The target was the DUF960 domain-containing protein from Propionispira arboris.

Target sequence: MFTNKRYITCGISSAIPEELQLALWSMIDNFRASTDIEVDYLQIFSLSNQKGKQKIIHRQEEPVYYNEIVVAFIWNPVENAKIFVVDDGEHSTMMLAEEY

Starting minibinder sequence: QKLIELDYDLSFFKEVDLDDEGEDDGYILFYPKKKGKYYALLSGERVRLEFDTDIDYEGDDPKELYELFKKYIDKHKKELKKLVKEVKKRNQ

Predicted structure:
């Protein structure tokens, strides 16, 4: 899972700073590298503002995985965004949840 | 729907403690600017540093690459914390 060519949508390109995009991809790669949990085709991210810091929730539904970080990026946190990263068997695509 | 292909090797994001008191929740991001050549971005409150790590990696195994980044962080921990302190002084 997530070993194929990687893409983003125009929605991601417009709404999500590149540095944050890289962080999200890295969270998937850390999950792949650091756990024995089976990686599902759908990875889910929730972005919010926690007291001026970027909160990122990374989860998958089955098998259950949940990871949460709070990070002081140098600019404004991205608020109220839900992001899917989907492996369709040929490509891995990062998209806004409303684009799915 | 228009998709944008990423020309990108693996990257690595890690939360780090950037000061001795735990007052600055920062991060380090390792990423390639050229294929297989890794830079680090060290960022947090009042600090943002980008530098060459001398890490070369052209493989596709996150576990191998993760160990290179972890080794780099462990080796340079004191130097990075000292540099963060100096930068924070200038940015006051």
């Amino acid at each position: 899972m997530f070993t194929n060519k990687r893409y983003i949508t125009c929605g991601i390109s417009s709404a999500i700073p590149e540095e944050l995009q890289l962080a999200l991809w890295s969270m998937i790669d850390n999950f792949r590298a650091s756990t024995d949990i089976e990686v599902d085709y759908l990875q889910i991210f929730s972005l919010s503002n926690q007291k001026g810091k970027q909160k990122i929730i990374h989860r998958q539904e089955e098998p259950v995985y949940y990871n949460e970080i709070v990070v002081a990026f140098i600019w404004n946190p991205v608020e109220n965004a839900k992001i899917f990263v989907v492996d369709d068997g040929e490509h891995s695509t990062m998209m806004l949840a409303e684009e799915y | 729907q228009k998709l944008i292909e990423l020309d990108y090797d693996l990257s690595f994001f890690k939360e780090v403690d950037l000061d001795d008191e735990g007052e600055d929740d920062g991060y380090i991001l390792f990423y390639p600017k050229k294929k297989g050549k890794y830079y680090a971005l060290l960022s947090g409150e009042r600090v943002r540093l980008e530098f060459d790590t001398d890490i070369d990696y052209e493989g596709d195994d996150p576990k191998e690459l993760y160990e290179l980044f972890k080794k780099y962080i462990d080796k340079h921990k004191k130097e990075l914390k000292k540099l963060v302190k100096e930068v924070k002084k200038r940015n006051q």

All structures and binding outcomes described here were predicted by computation, and none was measured in an assay.

## Step 1

L3A+R48Q was predicted to make binding much weaker than in the starting design, which was retained. Binder L3, on the first strand, had rested against target Y7 and T9, and binder R48 had formed a salt bridge with target E19. The variant could not be placed reliably, but a smaller side chain and a lost charge plausibly weakened both sites.

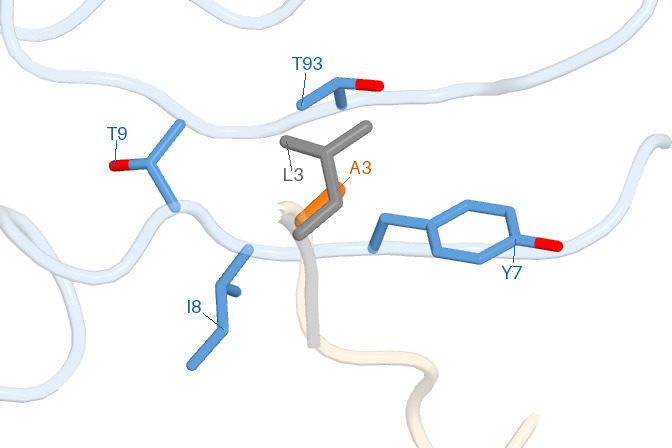
L3A is shown with target Y7, I8, T9 and T93, with the old side chain in gray, the new one in orange and target residues in blue. These views use one predicted model apiece and draw its polar contacts as dashes; some don't hold up in repeat predictions, and the text doesn't count them.

## Step 2

With Y8V+L10N+S11L+P62F in place, the binder underperformed the starting design in the prediction and was dropped. Binder loop residue Y8 had lain against target L22 and W25, and binder S11 had hydrogen-bonded to target S26. Valine has less reach and leucine lacks a hydroxyl, but the modelled complex was too uncertain to show which mutation mattered.

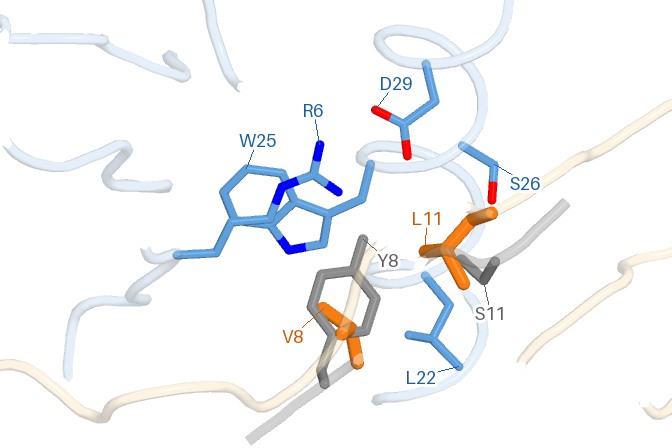
S11L and Y8V are shown with target L22, W25, S26 and D29.

## Step 3

For F13M+L29F+Y31R+L42I, predicted binding improved greatly, and this variant became the best design so far. On the binder's third strand, L29 had contacted only target L22, whereas F29 also reached A23, S26 and F73. Binder M13 kept the backbone hydrogen bond to target N30 and contacts with A23 and I69, exchanging V71 for S26. Binder R31 settled against target L22, while I42 made no lasting contact.

A larger ring beside a flexible methionine may have filled this mostly nonpolar patch better, although no mutation was tested alone.

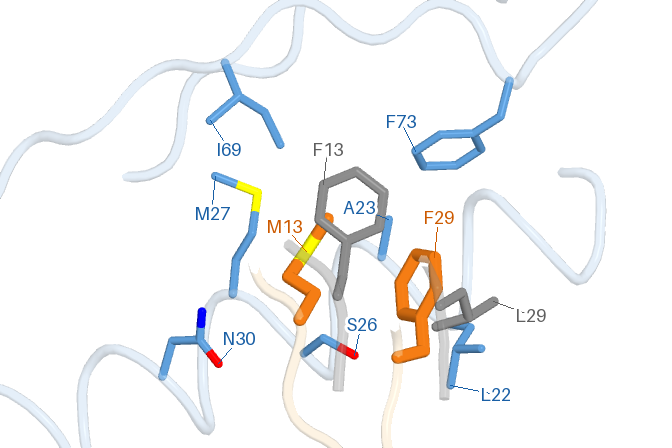
F13M and L29F are shown with target L22, A23, S26, N30, I69 and F73.

## Step 4

The R31L+K63Y variant was predicted to bind far less tightly than the best design so far and was discarded. On the binder's first helix, K63 had formed a salt bridge with target D36 and a hydrogen bond to the T35 backbone. Tyrosine lay against target A33 and S34 but made neither bond, suggesting that this site suited a positive charge. Binder L31 also lost the contact with target L22.

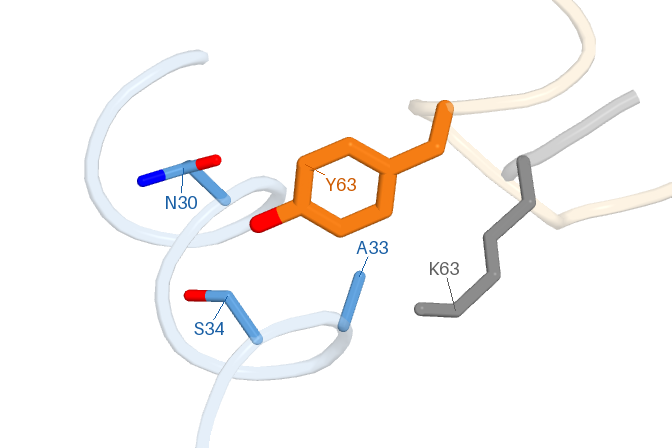
K63Y is shown with target N30, A33 and S34, with the old binder laid onto the new pose.

## Step 5

With Q1S+M13T+F29V+L41W in place, the modelled binder engaged the target much worse than the best design so far, which was kept. No dependable arrangement emerged. Threonine and valine shortened the two binder side chains that had covered target A23 and S26, probably leaving that patch underfilled, though the other two mutations could have contributed.

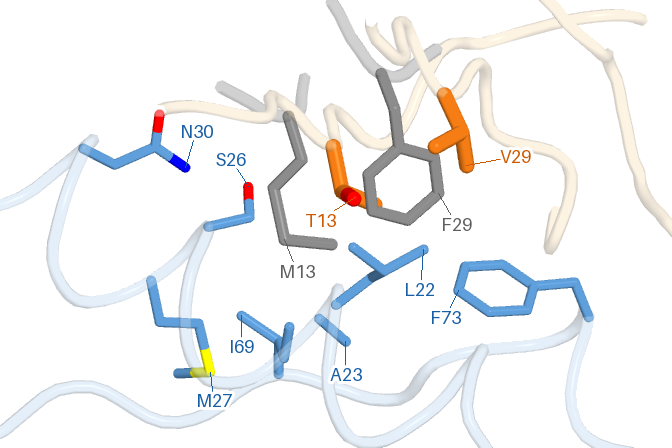
M13T and F29V are shown with target L22, A23, S26, I69 and F73.

## Step 6

With S11A+K63E, the predicted association seemed to deteriorate sharply, and neither mutation was kept. Binder A11 touched target W25 and S26 and retained the backbone hydrogen bond to D29, but lost the hydroxyl bond to S26. Binder E63 gave up the bonds to target T35 and D36, whose negative charge would be expected to repel it. Binder F12 also lost its contacts with target D29, N30 and A33.

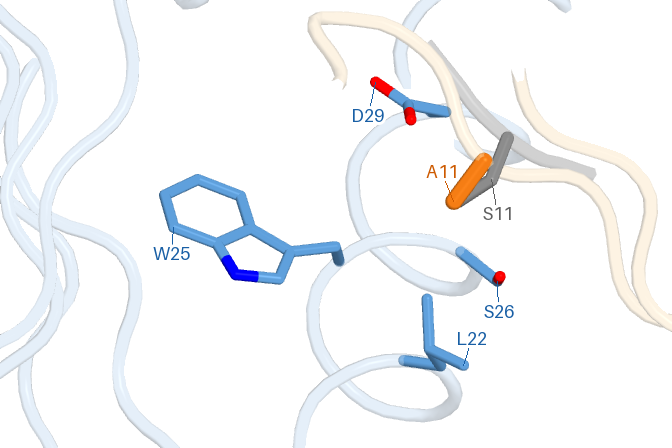
S11A is shown with target L22, W25, S26 and D29.

## Step 7

On this prediction, D9S+R48F made binding much weaker, so the best design so far stood. Binder S9 preserved the backbone hydrogen bond to target R6. Binder F48, on the fifth strand, lost the salt bridge to target E19 and gained nothing in its place. That loss was the likelier cause, consistent with step 1.

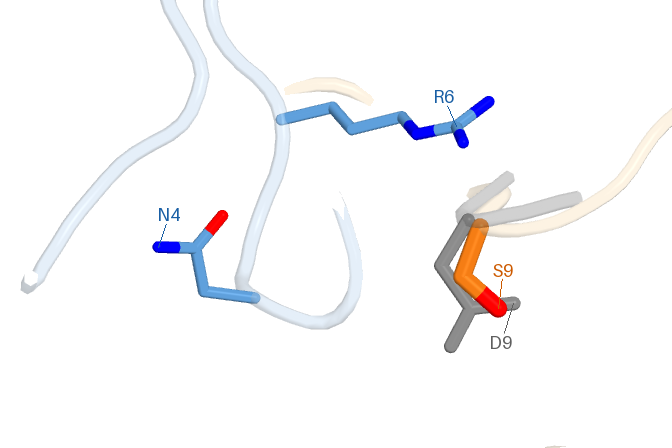
D9S is shown with target N4 and R6.

## Step 8

Carrying E5L+Y8F+Y27N+K63E, the binder fell far short of the best design so far in the prediction and was set aside. Its position on the target was unresolved. The mutations removed the charges that had paired binder E5 with target K5 and binder K63 with target D36, along with the binder Y27 ring that had covered target V71 and F73. Their separate effects could not be distinguished.

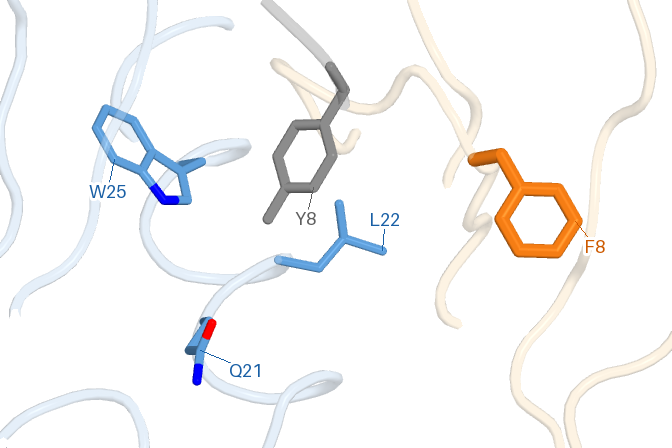
Y8F is shown with target Q21, L22 and W25, with the variant laid onto the earlier design's pose.

## Step 9

For K2T+L6F+D9N+R48E, computed binding weakened greatly, and the variant was dropped. The binder shifted on the target. Its F6 kept the backbone pairing with target R6 but traded contact with I8 for L22, and its N9 only grazed R6. Binder E48 lost the salt bridge to target E19, as expected for an acid. A new salt bridge between binder R46 and target E18 evidently did not compensate.

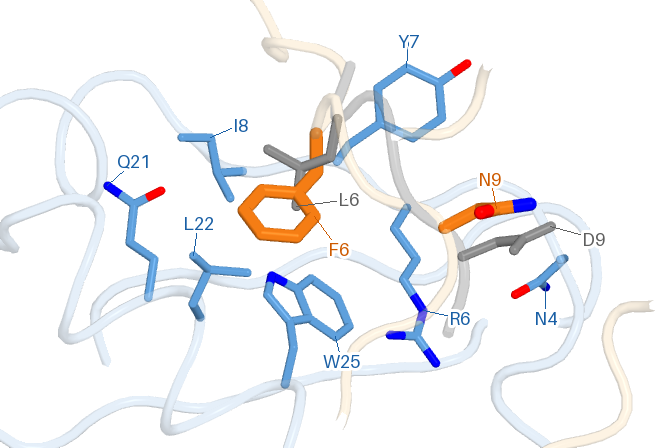
L6F and D9N are shown with target R6, I8, L22 and W25.

## Step 10

The L6K+L10D+E45Q+Y66F variant was expected to bind far less tightly than the best design so far and was not carried forward. Binder K6 formed a salt bridge with target E18 but lost leucine's contact with W25. Binder D10 paired with target R32 while sitting close to the like-charged D29. Lost nonpolar contact and charge repulsion may have outweighed both new salt bridges.

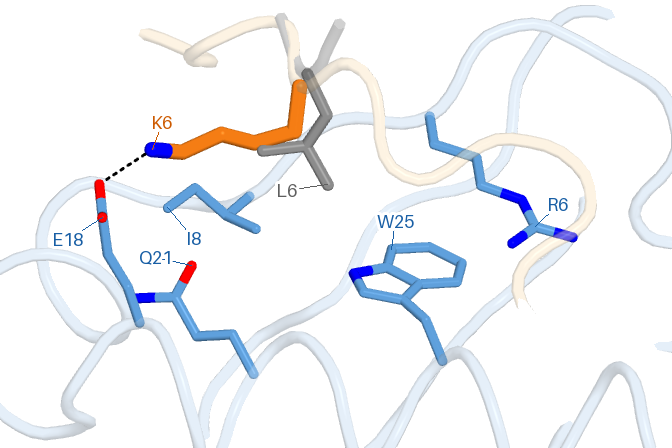
L6K is shown with target R6, I8, E18 and W25.

## Step 11

With L6I+S11Y+L41Y+P62V in place, predicted engagement was much worse than for the best design so far, which was retained. Binder I6 kept leucine's contacts, and binder Y41 added a hydrogen bond to target E19. Binder Y11 lost the bond to target S26 and spread over L22 and W25, while binder Y8 lost both of those partners. The new ring may have displaced a useful neighbor.

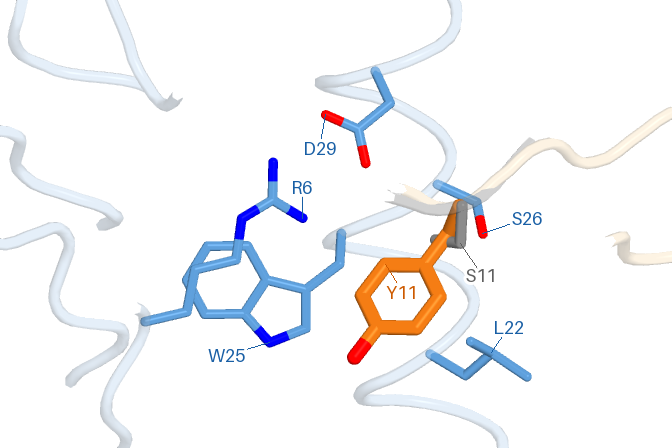
S11Y is shown with target L22, W25, S26 and D29.

## Step 12

With E5L+D9E+F12V+E45P, the modelled association appeared to deteriorate greatly, and the variant was discarded. As in step 8, binder L5 could not form the salt bridge to target K5. Valine also replaced the binder F12 ring that had lain along target D29, N30 and A33. With no trustworthy placement of the variant, the cause remained open.

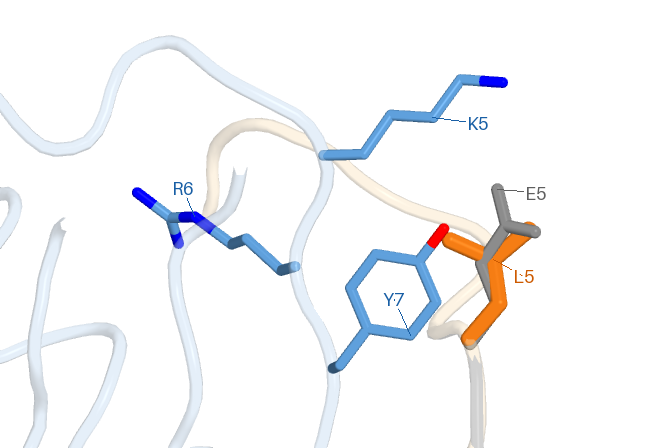
E5L is shown with target K5, R6 and Y7.

## Step 13

L10H+S43V was predicted to make binding stronger, and this variant became the best design so far. Binder H10 only brushed target R6 and D29, where leucine had rested on D29. On the binder's fourth strand, V43 kept the contact with target F73 but gave up serine's hydrogen bond to E19. Valine suits both a strand and an aromatic neighbor, but the contacts themselves did not explain the gain.

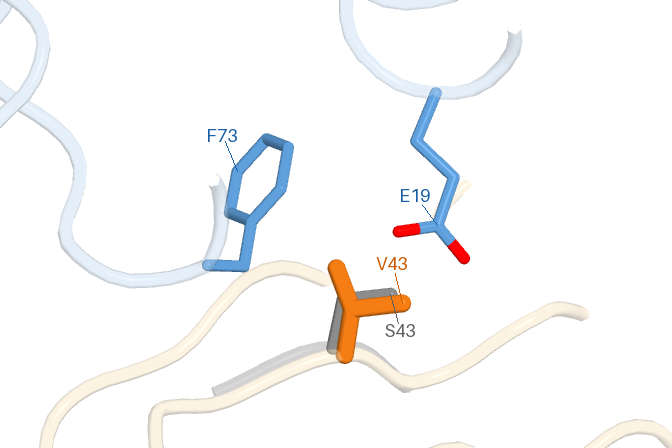
S43V is shown with target E19 and F73.

## Step 14

With Y8F+S11N+Y27I+E45R in place, the binder was predicted to underperform the best design so far and was dropped. Binder F8 still covered target L22 and W25, and binder I27 still met V71 and F73. Binder N11 bonded to target S26 and D29 through backbone, without serine's hydroxyl bond. Binder R45 lost a backbone hydrogen bond to target W75, and binder M13 lost contact with I69. Several small losses may have added up.

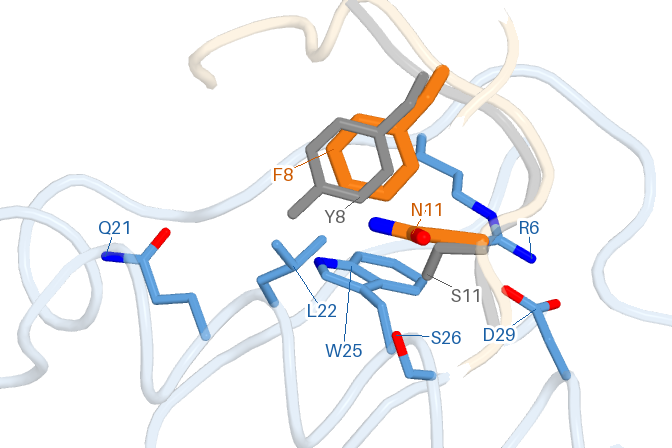
S11N and Y8F are shown with target L22, W25, S26 and D29.

## Step 15

For K2D+L3E+L41Q+E45L, predicted binding weakened greatly, leaving the best design so far unchanged. Binder D2 gained a backbone hydrogen bond with target C10. However, binder E3 lost contact with target T9 and placed a charge against Y7 and T93, a surface that probably suited leucine better. Binder L45 also lost the backbone bond to target W75.

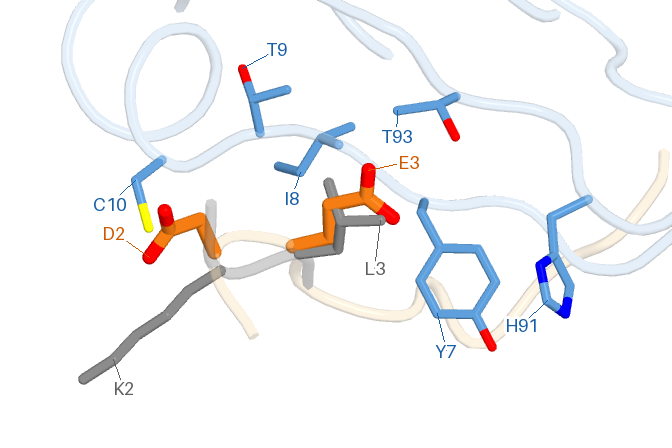
L3E and K2D are shown with target Y7, T9, C10 and T93.

## Step 16

The K2E+D9N+G26Y+T53I variant was predicted to bind more tightly and became the best design so far. Binder E2 remained at the fringe of target T9 and C10, and binder N9 kept the backbone hydrogen bond to R6. Binder Y26 and I53 made no persistent target contact, so the interface offered no clear explanation. Both residues favor strands and may have steadied the binder's own sheet.

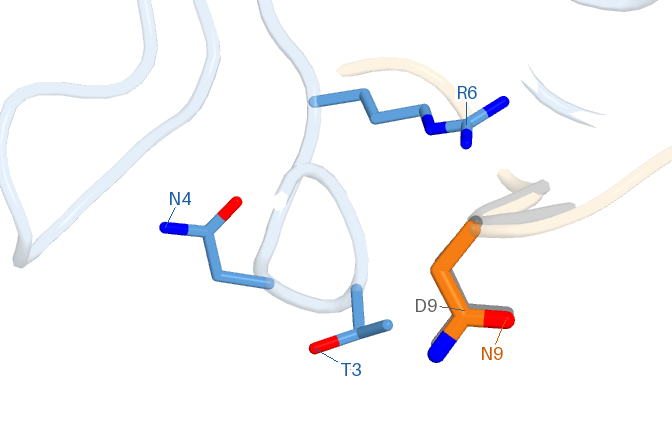
D9N is shown with target T3, N4 and R6.

## Step 17

With E2D+Y8F+F12Y+Y27D in place, the target was engaged less well in the prediction than by the best design so far, and the variant was not kept. Binder F8 preserved its contacts, and binder Y12 gained contacts with target D29 and A33. Binder D27 lost target V71 and put a charge beside F73, a plausible cost on this nonpolar surface.

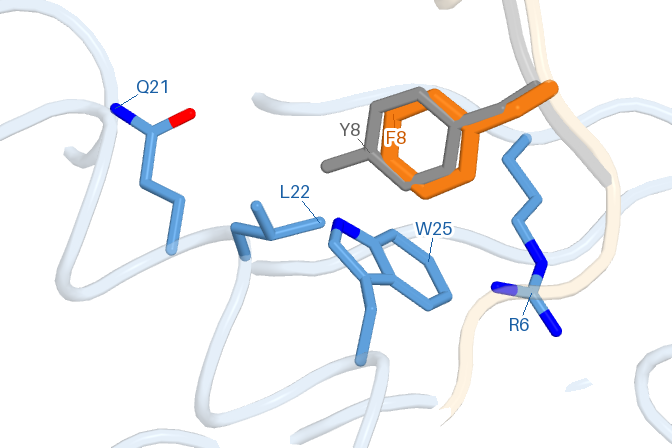
Y8F is shown with target Q21, L22 and W25.

## What the predictions favored

The best design overall came from step 16 and combined the mutations of steps 3, 13 and 16. It was predicted to bind far better than the starting design, with a confidently modelled interface.

Final sequence: QELIELDYNHSFMKEVDLDDEGEDDYYIFFRPKKKGKYYALIVGERVRLEFDIDIDYEGDDPKELYELFKKYIDKHKKELKKLVKEVKKRNQ

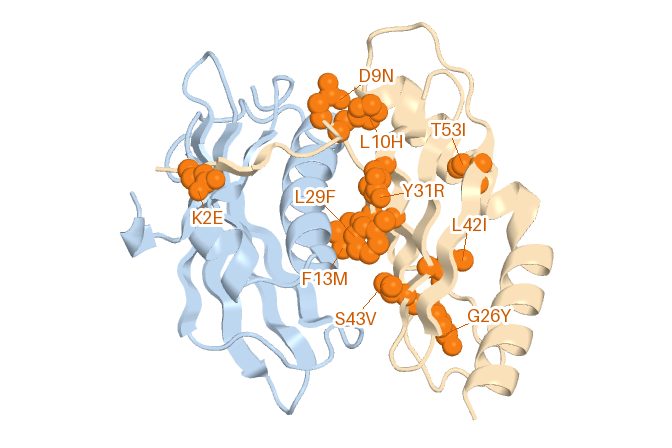
The final complex is shown with the target in pale blue, the binder in pale orange and the side chains that differ from the start as orange spheres.

Because mutations always came in groups, the preferences at individual positions were inferences. Along the target's R6–T9 strand, the predictions favored backbone pairing through binder I4 and L6, with leucine at positions 3 and 6 covering target Y7, I8 and W25. On the target helix, they favored binder Y8 against L22 and W25, and a small hydroxyl at position 11 for S26 and D29. The patch formed by target L22, A23, I69, V71 and F73 suited nonpolar or aromatic side chains, supplied by binder M13, Y27, F29 and V43.

Two positive charges completed the interface: binder R48 opposite target E19, and binder K63 opposite target D36. Every variant that replaced either was predicted to bind far worse. The predictions also argued against shrinking the nonpolar side chains, putting charges on the surfaces they covered, adding bulk at position 11, or placing an acid at position 10 beside target D29.